The binder covered a patch of an alpha/beta fold hydrolase from Rhodospirillales, made up of a strand, its neighboring loops and several helices. The surface mixed nonpolar side chains with charged ones, and a 67-residue minibinder lay across it with two helices. Every structure and binding outcome described here came from computational prediction, not measurement.

Target sequence: MQQDSRTIGLEELGGQGETLVLVHGLGGSTNTWFPQAQVLKRDFRIVAYDLAGSARSRAAGDISMARHVEDLLAVVHDTGSPRVHLAGHSMGTIVCQYFAAEHPELVASLALLGAFPEPPEAARNALRERAAKARAEGMRGIADAIVAGGTSDDTKTNQPAVLAFVRESLMAQPPEGYAANCEALAGAKAADLSRIACPTLVLNGDQDRTAPPDVGRAIVSAVRGAEFVLLPGCGHWPTVERAKQVNYALSLFYARLRKPQQAPGEGDAPAQPEAVPVPGFQP

Starting binder sequence: MTKRERKEVALHRIYQAISEAIYEEVIKLFAEGSEEAKKRVKLLRKIQKKVDKIYEELVEEIKKEPP

Here is the predicted structure of the unmutated complex.
Amino acid sequence: MQQDSRTIGLEELGGQGETLVLVHGLGGSTNTWFPQAQVLKRDFRIVAYDLAGSARSRAAGDISMARHVEDLLAVVHDTGSPRVHLAGHSMGTIVCQYFAAEHPELVASLALLGAFPEPPEAARNALRERAAKARAEGMRGIADAIVAGGTSDDTKTNQPAVLAFVRESLMAQPPEGYAANCEALAGAKAADLSRIACPTLVLNGDQDRTAPPDVGRAIVSAVRGAEFVLLPGCGHWPTVERAKQVNYALSLFYARLRKPQQAPGEGDAPAQPEAVPVPGFQP
Amino acid sequence: MTKRERKEVALHRIYQAISEAIYEEVIKLFAEGSEEAKKRVKLLRKIQKKVDKIYEELVEEIKKEPP
């Protein structure tokens, strides 16, 4: 039941077990995650929501990065789970980075798709201009520009349904809410990534012009034990541009977090997954 | 993790290493910007597509194995 109140309506996308909360990015919605939810609901209770100002959100009040973090905290509490797995896309990765840094005790794992810690200065100006354009002209021109600039060459050539999804995702945004989110993102500063304590996976496309691989690797360098996955032929929309590859990488990541069979009596210390069987392989 | 899953992780790490090497070469060639560099980027992207296909096939073969 959706309400115009402080309570953010969460959407159950299926499944049972440990809770995985999915946080979409600028121009997205719960639908950004649909390809992941269809697979991951086999192992998780999948929860998502539309960020304030996005898509069908009825959340009222000012839009800011701080507001997005407050809303995520409310969603996590509303799940009733003491800890959640968290996955973010684009701007949603910044929301998740803040949340995991501020509330490390609530986060069992962190997956960041199309990830960056903050926009560079040139992108901040472009976001402010985009906000003005959304207010003045609506979303159609912005949607066309995001399709052209935000997807890989392979996506443009071989995946017209993905182009249509991205275009529709942008066109479904309320222009004023989208503009406010552009301004919120334009002002974002990096979280203290050293405070993130959970297993962390970063997945960036090799043709992502918003979150290039080096930016994702910088997050990995700042978070103890994090690992990076490069997505070949992928732009800024990995959830749909490389849905199978993302789903597989996430499945392998989550499989490593599952408690291994332990000898009886060894439950005193929580198992810390060996996130990287790579150390002896890094010649 | 199961033994099958350990194989999948190992294969994925090899795939990542190859993909990262291709990507590093591509960004160097973009910085050069010559017509020769553009031809080599095109070749490297073709190689990546072949690597992707081989990887996907091997993943499917491993998934048919007992856990």

At the start, the binder's first helix ran over target V229, L230 and L252, while its second reached target D153, D154 and Y248. Each design was compared with the parent sequence, meaning the best one up to that point.

## Design 1: position 27

With I to Q at position 27, the modelled interface improved. Neither side chain at this first-helix position made steady contact with the target, so direct contacts did not explain the gain. The binder shifted its pose, which suggested an indirect effect. This design became the parent sequence.

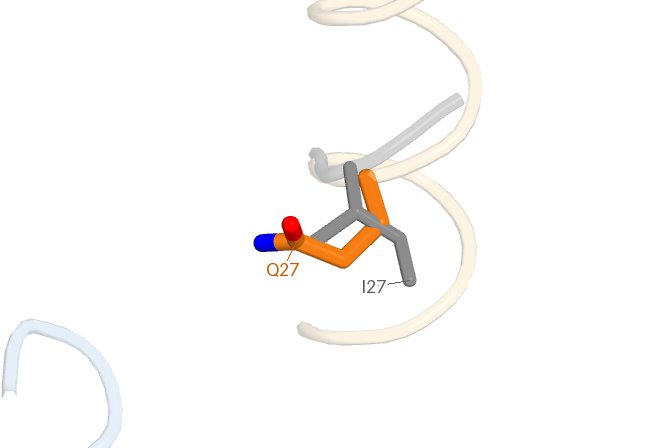
I to Q at position 27, with the old side chain gray and the new one orange; target residues, blue in these close-ups, are too distant to appear. The close-ups each come from a single predicted structure, whose polar contacts are dashed; the text counts only contacts that most of the models share.

## Design 2: position 59

V to F at position 59 left predicted binding about the same. In the second helix, V59 had rested against target Y248, and the larger ring reached target L252 as well. As the pose moved, binder E60 gained a hydrogen bond and packing with Y248, while binder E8 and K63 lost their contacts with it. Gains and losses may have cancelled, and the parent was kept.

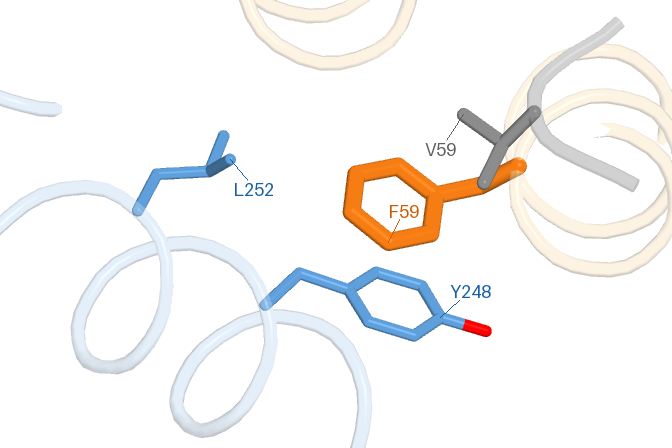
V to F at position 59, with target Y248 and L252.

## Design 3: position 20

E to R at position 20 was predicted to bind far worse. In the parent, this first-helix glutamate formed a salt bridge with target R217 and lay against target L230. The variant could not be placed on the target with confidence and was dropped. Reversing the charge probably turned attraction to R217 into repulsion.

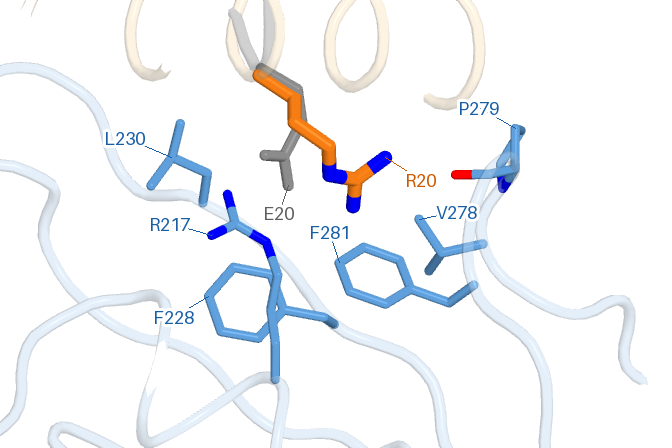
E to R at position 20, laid onto the parent's pose, with target residues including R217, F228 and L230.

## Design 4: position 6

The mutation R to K at position 6 was computed to be neutral. It preserved the positive charge at a first-helix position where neither residue held a steady target contact, leaving little to gain or lose. The parent stayed in place.

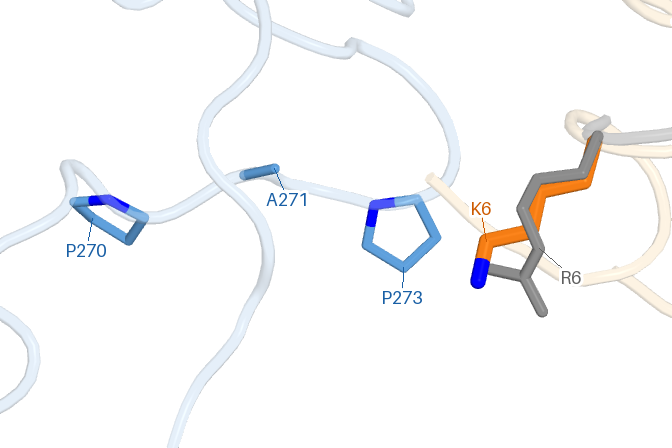
R to K at position 6, with target P270, A271 and P273.

## Design 5: position 56

Changing E to N at position 56 was expected neither to help nor to hurt. From the second helix, E56 had hydrogen-bonded to target Q245, which the shorter asparagine only grazed. That bond apparently added little, perhaps because water can satisfy such polar groups equally well. The mutation was not retained.

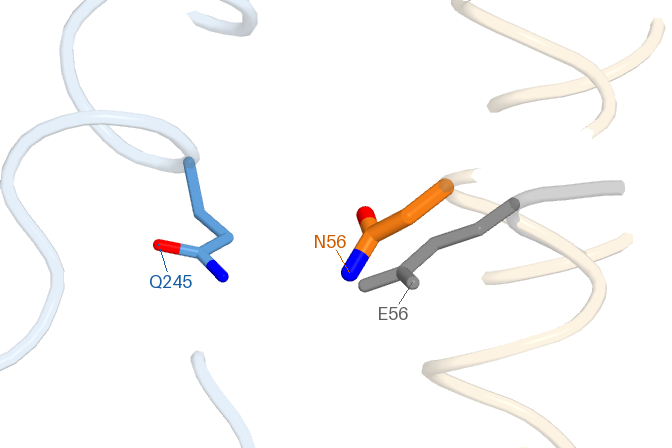
E to N at position 56, with target Q245.

## Design 6: position 55

After Y to N at position 55, the modelled interface was about as good as before. The second-helix tyrosine had packed against target Y248, whereas asparagine made no lasting contact. This aromatic pairing therefore seemed dispensable in this parent, which went forward unchanged.

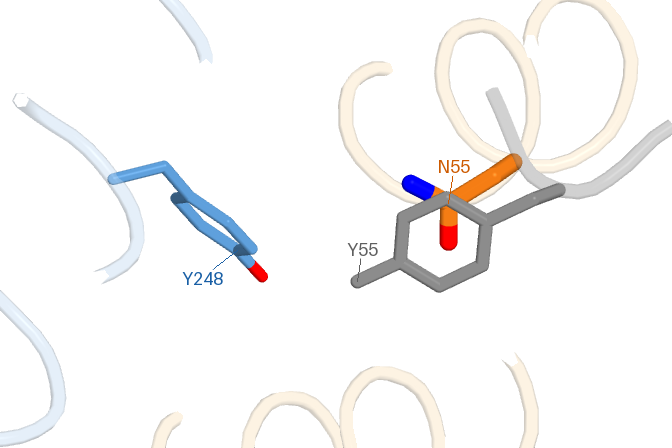
Y to N at position 55, with target Y248.

## Design 7: positions 8 and 59

Together, E to L at position 8 and V to F at position 59 were predicted to bind better. E8, in the first helix, had hydrogen-bonded to target Y248 and touched both it and target L252; leucine packed against L252 alone. F59 again spanned both target residues. In the shifted pose, binder E56 gained packing with target K244 and Y248 and a salt bridge to K244, while binder K63 left Y248.

Leucine and phenylalanine plausibly suited this hydrophobic patch because they could cover it without burying a charge. F59 alone had been neutral, but L8 was never tested alone, so the gain could have come from L8 or from the combination. Both mutations entered the parent sequence.

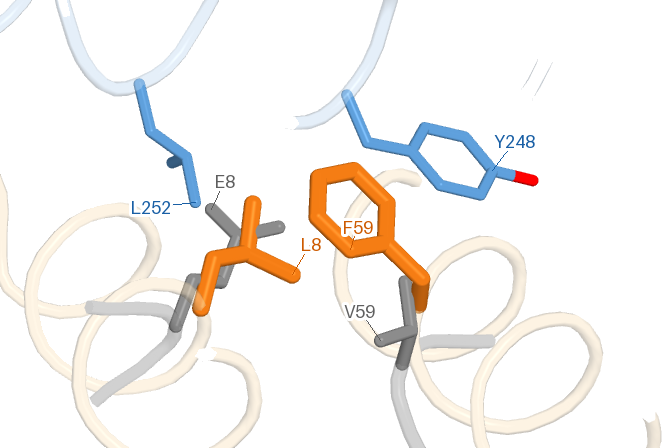
E to L at position 8 and V to F at position 59, with target Y248 and L252.

## Design 8: positions 8 and 55

The modelled interface deteriorated sharply with L to R at position 8 and Y to M at position 55. R8 still touched target L252 and added packing and a backbone hydrogen bond with target Y248, but M55 lost the tyrosine's contact with Y248. The pose shifted, binder F59 came away from L252, and binder E56 stopped packing against target K244 and Y248.

Since replacing Y55 had been tolerated earlier, a long, charged side chain at position 8 was the likelier cause, although neither mutation was isolated. Both were discarded.

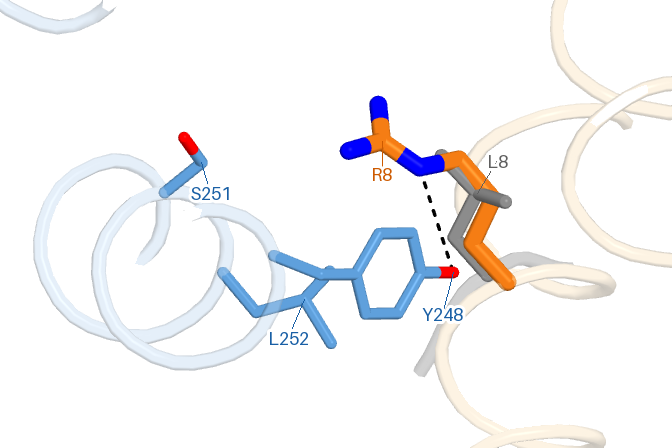
L to R at position 8, with target Y248, S251 and L252.

## Design 9: position 48

Q to H at position 48 was computed to be unfavorable. Both side chains packed from the second helix against target P232, a loop residue. A salt bridge between binder E5 and target R258 disappeared elsewhere, but the local contacts offered no clear explanation. The parent kept its glutamine.

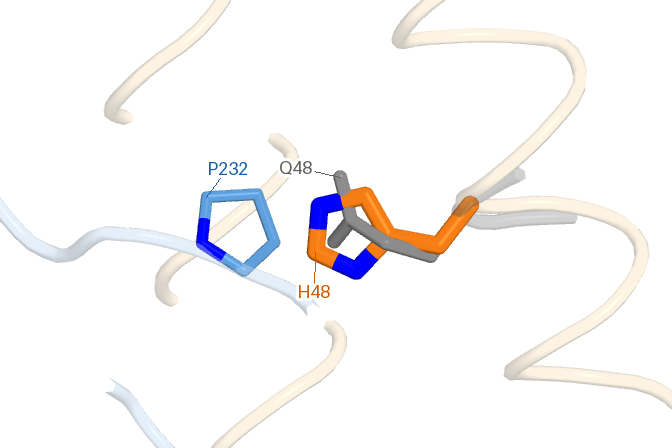
Q to H at position 48, with target P232.

## Design 10: position 45

Replacing R with I at position 45 was expected to hurt greatly. The second-helix arginine had formed a salt bridge with target D153, while the short, uncharged isoleucine found no steady partner. The binder moved, and its E56 exchanged contacts with target K244 for a hydrogen bond to target Q245. The charge pair with D153 probably helped anchor this helix, and R45 was retained.

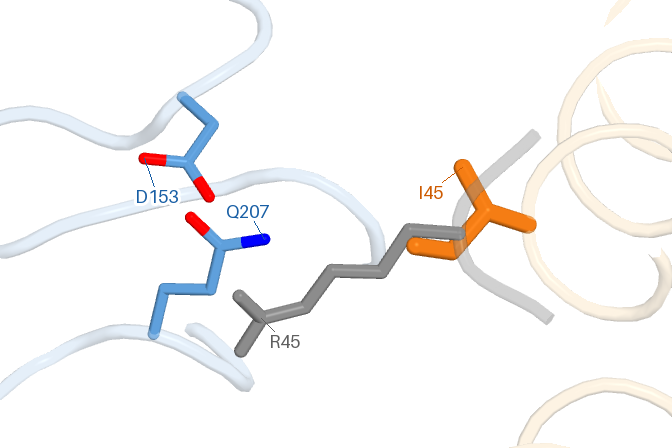
R to I at position 45, with target D153 and Q207.

## Design 11: position 5

Predicted binding held level with E to V at position 5. Near the start of the first helix, valine gave up the salt bridge to target R258 and made no steady contact of its own. Binder V9 now touched target R256, binder R13 came near that same positive residue, and binder E56 lost its salt bridge to target K244. Neither lost bridge appeared essential. The parent was unchanged.

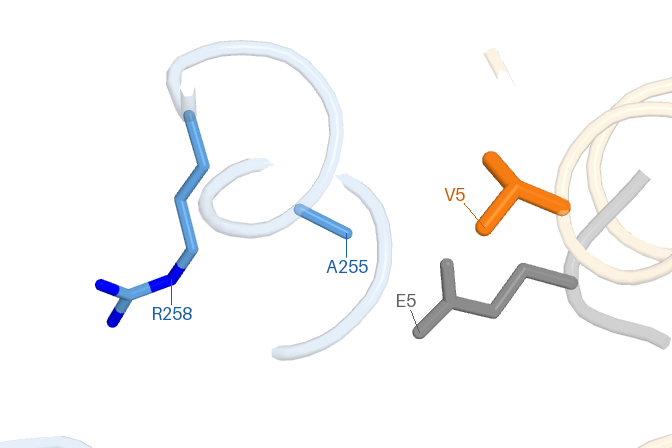
E to V at position 5, with target A255 and R258.

## Design 12: position 9

V to N at position 9 made no appreciable difference to the modelled interface. The first-helix valine had only brushed target L252, whereas asparagine hydrogen-bonded to target R256. Meanwhile binder E56 lost its packing and salt bridge with target K244, possibly offsetting the new bond. The mutation was not carried forward.

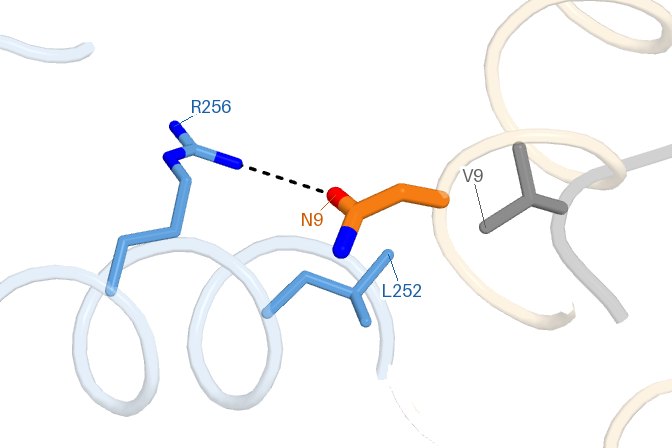
V to N at position 9, with target L252 and R256.

## Design 13: positions 15 and 16

The pairing of Y to Q at position 15 with Q to M at position 16 was computed to be strongly unfavorable. In the parent's first helix, Y15 lay against target P232, and Q16 packed on target V229 while hydrogen-bonding to the backbone of target L230. The variant had no reliable pose and was set aside.

Aromatic rings pack well against proline, and a glutamine amide can bond to a strand's backbone in a way methionine cannot. Either loss, or both, could have been responsible.

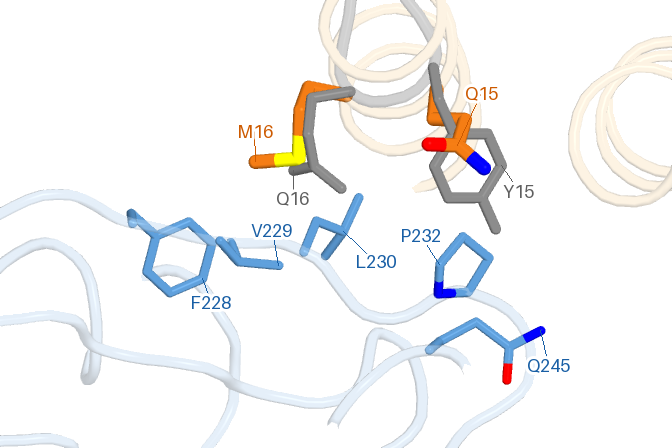
Y to Q at position 15 and Q to M at position 16, laid onto the parent's pose, with target F228, V229, L230, P232 and Q245.

## Design 14: positions 20 and 60

A design carrying E to R at position 20 and E to R at position 60 was predicted to bind much worse. E20 had paired with target R217 and touched target L230, while E60, in the second helix, had packed against and hydrogen-bonded to target Y248. No trustworthy pose emerged. R20 alone had done the same in an earlier parent, so the effect of R60 remained unknown. Neither was kept.

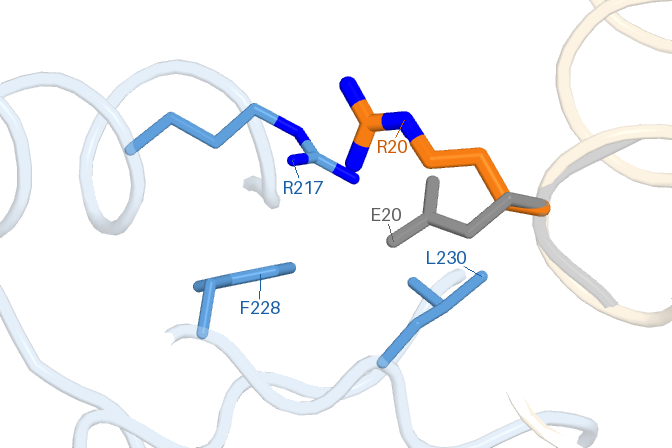
E to R at position 20, laid onto the parent's pose, with target R217, F228 and L230.

## Design 15: position 59

With F to L at position 59, the modelled interface deteriorated. Leucine held on to target Y248 but no longer reached target L252. The pose shifted: binder L8 moved from L252 to Y248, binder E56 lost its packing with target K244, and binder E5 switched from target R258 to K259. Given that F and V had been comparable alongside E8, the ring's reach seemed to matter in the context of L8. F59 stayed.

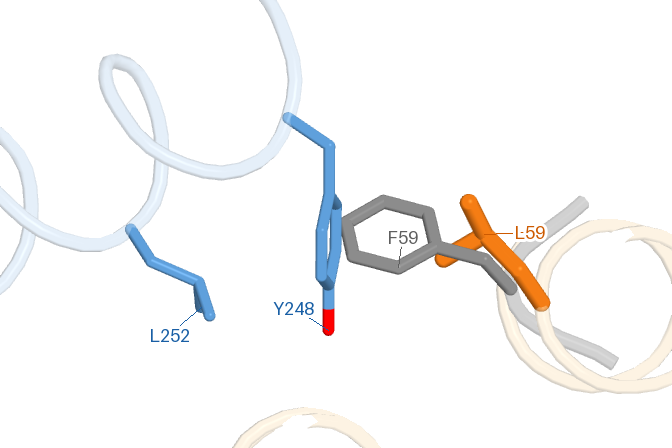
F to L at position 59, with target Y248 and L252.

## Design 16: positions 41 and 66

V to I at position 41 and P to D at position 66 were together computed to be neutral. Position 41 sat in the second helix and position 66 in the binder's terminal loop, and neither engaged the target steadily before or after. The parent was kept.

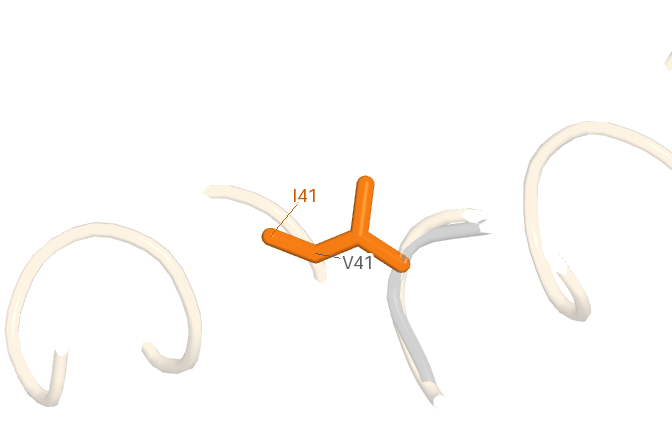
V to I at position 41, with the old binder laid onto the new pose and no target residue near enough to show.

## Design 17: position 5

For E to L at position 5, predicted binding was essentially unchanged. Leucine traded the salt bridge with target R258 for packing against target A255. As with valine, this position seemed able to do without its charge. The mutation was not adopted.

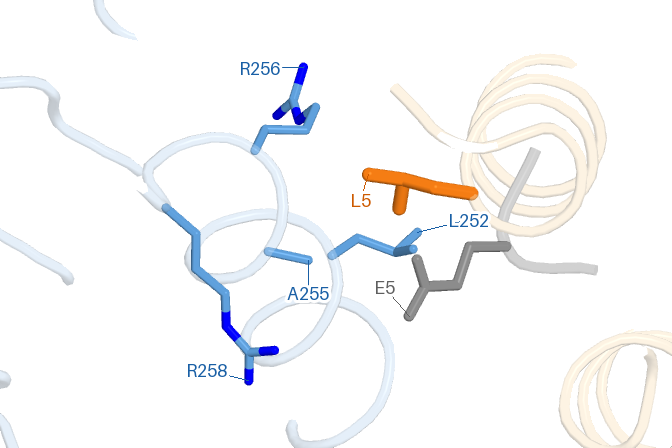
E to L at position 5, with target L252, A255, R256 and R258.

## What the predictions favored

The best sequence overall was design 7, carrying E to L at position 8, I to Q at position 27 and V to F at position 59. It was predicted to bind far better than the starting binder, with a confidently modelled interface.

Final binder sequence: MTKRERKLVALHRIYQAISEAIYEEVQKLFAEGSEEAKKRVKLLRKIQKKVDKIYEELFEEIKKEPP

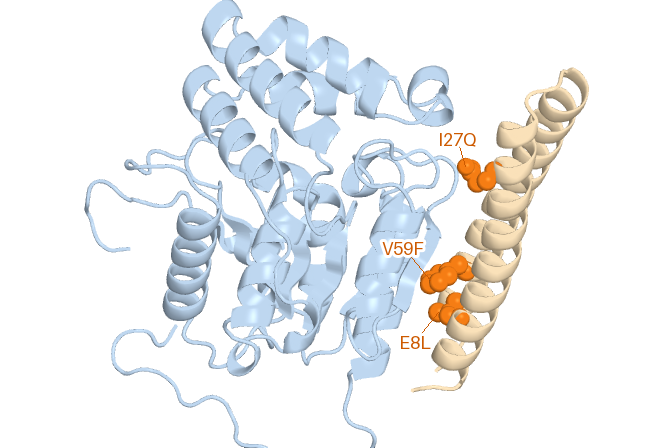
The final complex, with the target pale blue, the binder pale orange and the side chains that differ from the start as orange spheres.

The predictions favored complementary charges at two sites: an acidic residue at binder position 20 facing target R217, and a basic one at position 45 facing target D153. They also favored hydrophobic cover over target Y248 and L252, supplied by L8 together with the aromatic F59. Along the target strand and its adjoining loop, they supported keeping the Y15 ring and Q16 amide as a pair. Glutamine was preferred at positions 27 and 48, for reasons the contacts left open.

Binder H12, Y23 and K49 also lay in the interface but were never varied. Positions 5, 6, 9, 41 and 66 tolerated the substitutions tried, as did 55 and 56 in an earlier parent. The changes to avoid, according to the models, were arginine at position 20, losing the charge at 45, histidine at 48, shrinking F59 alongside L8, combining R8 with M55, and replacing Y15 and Q16 together.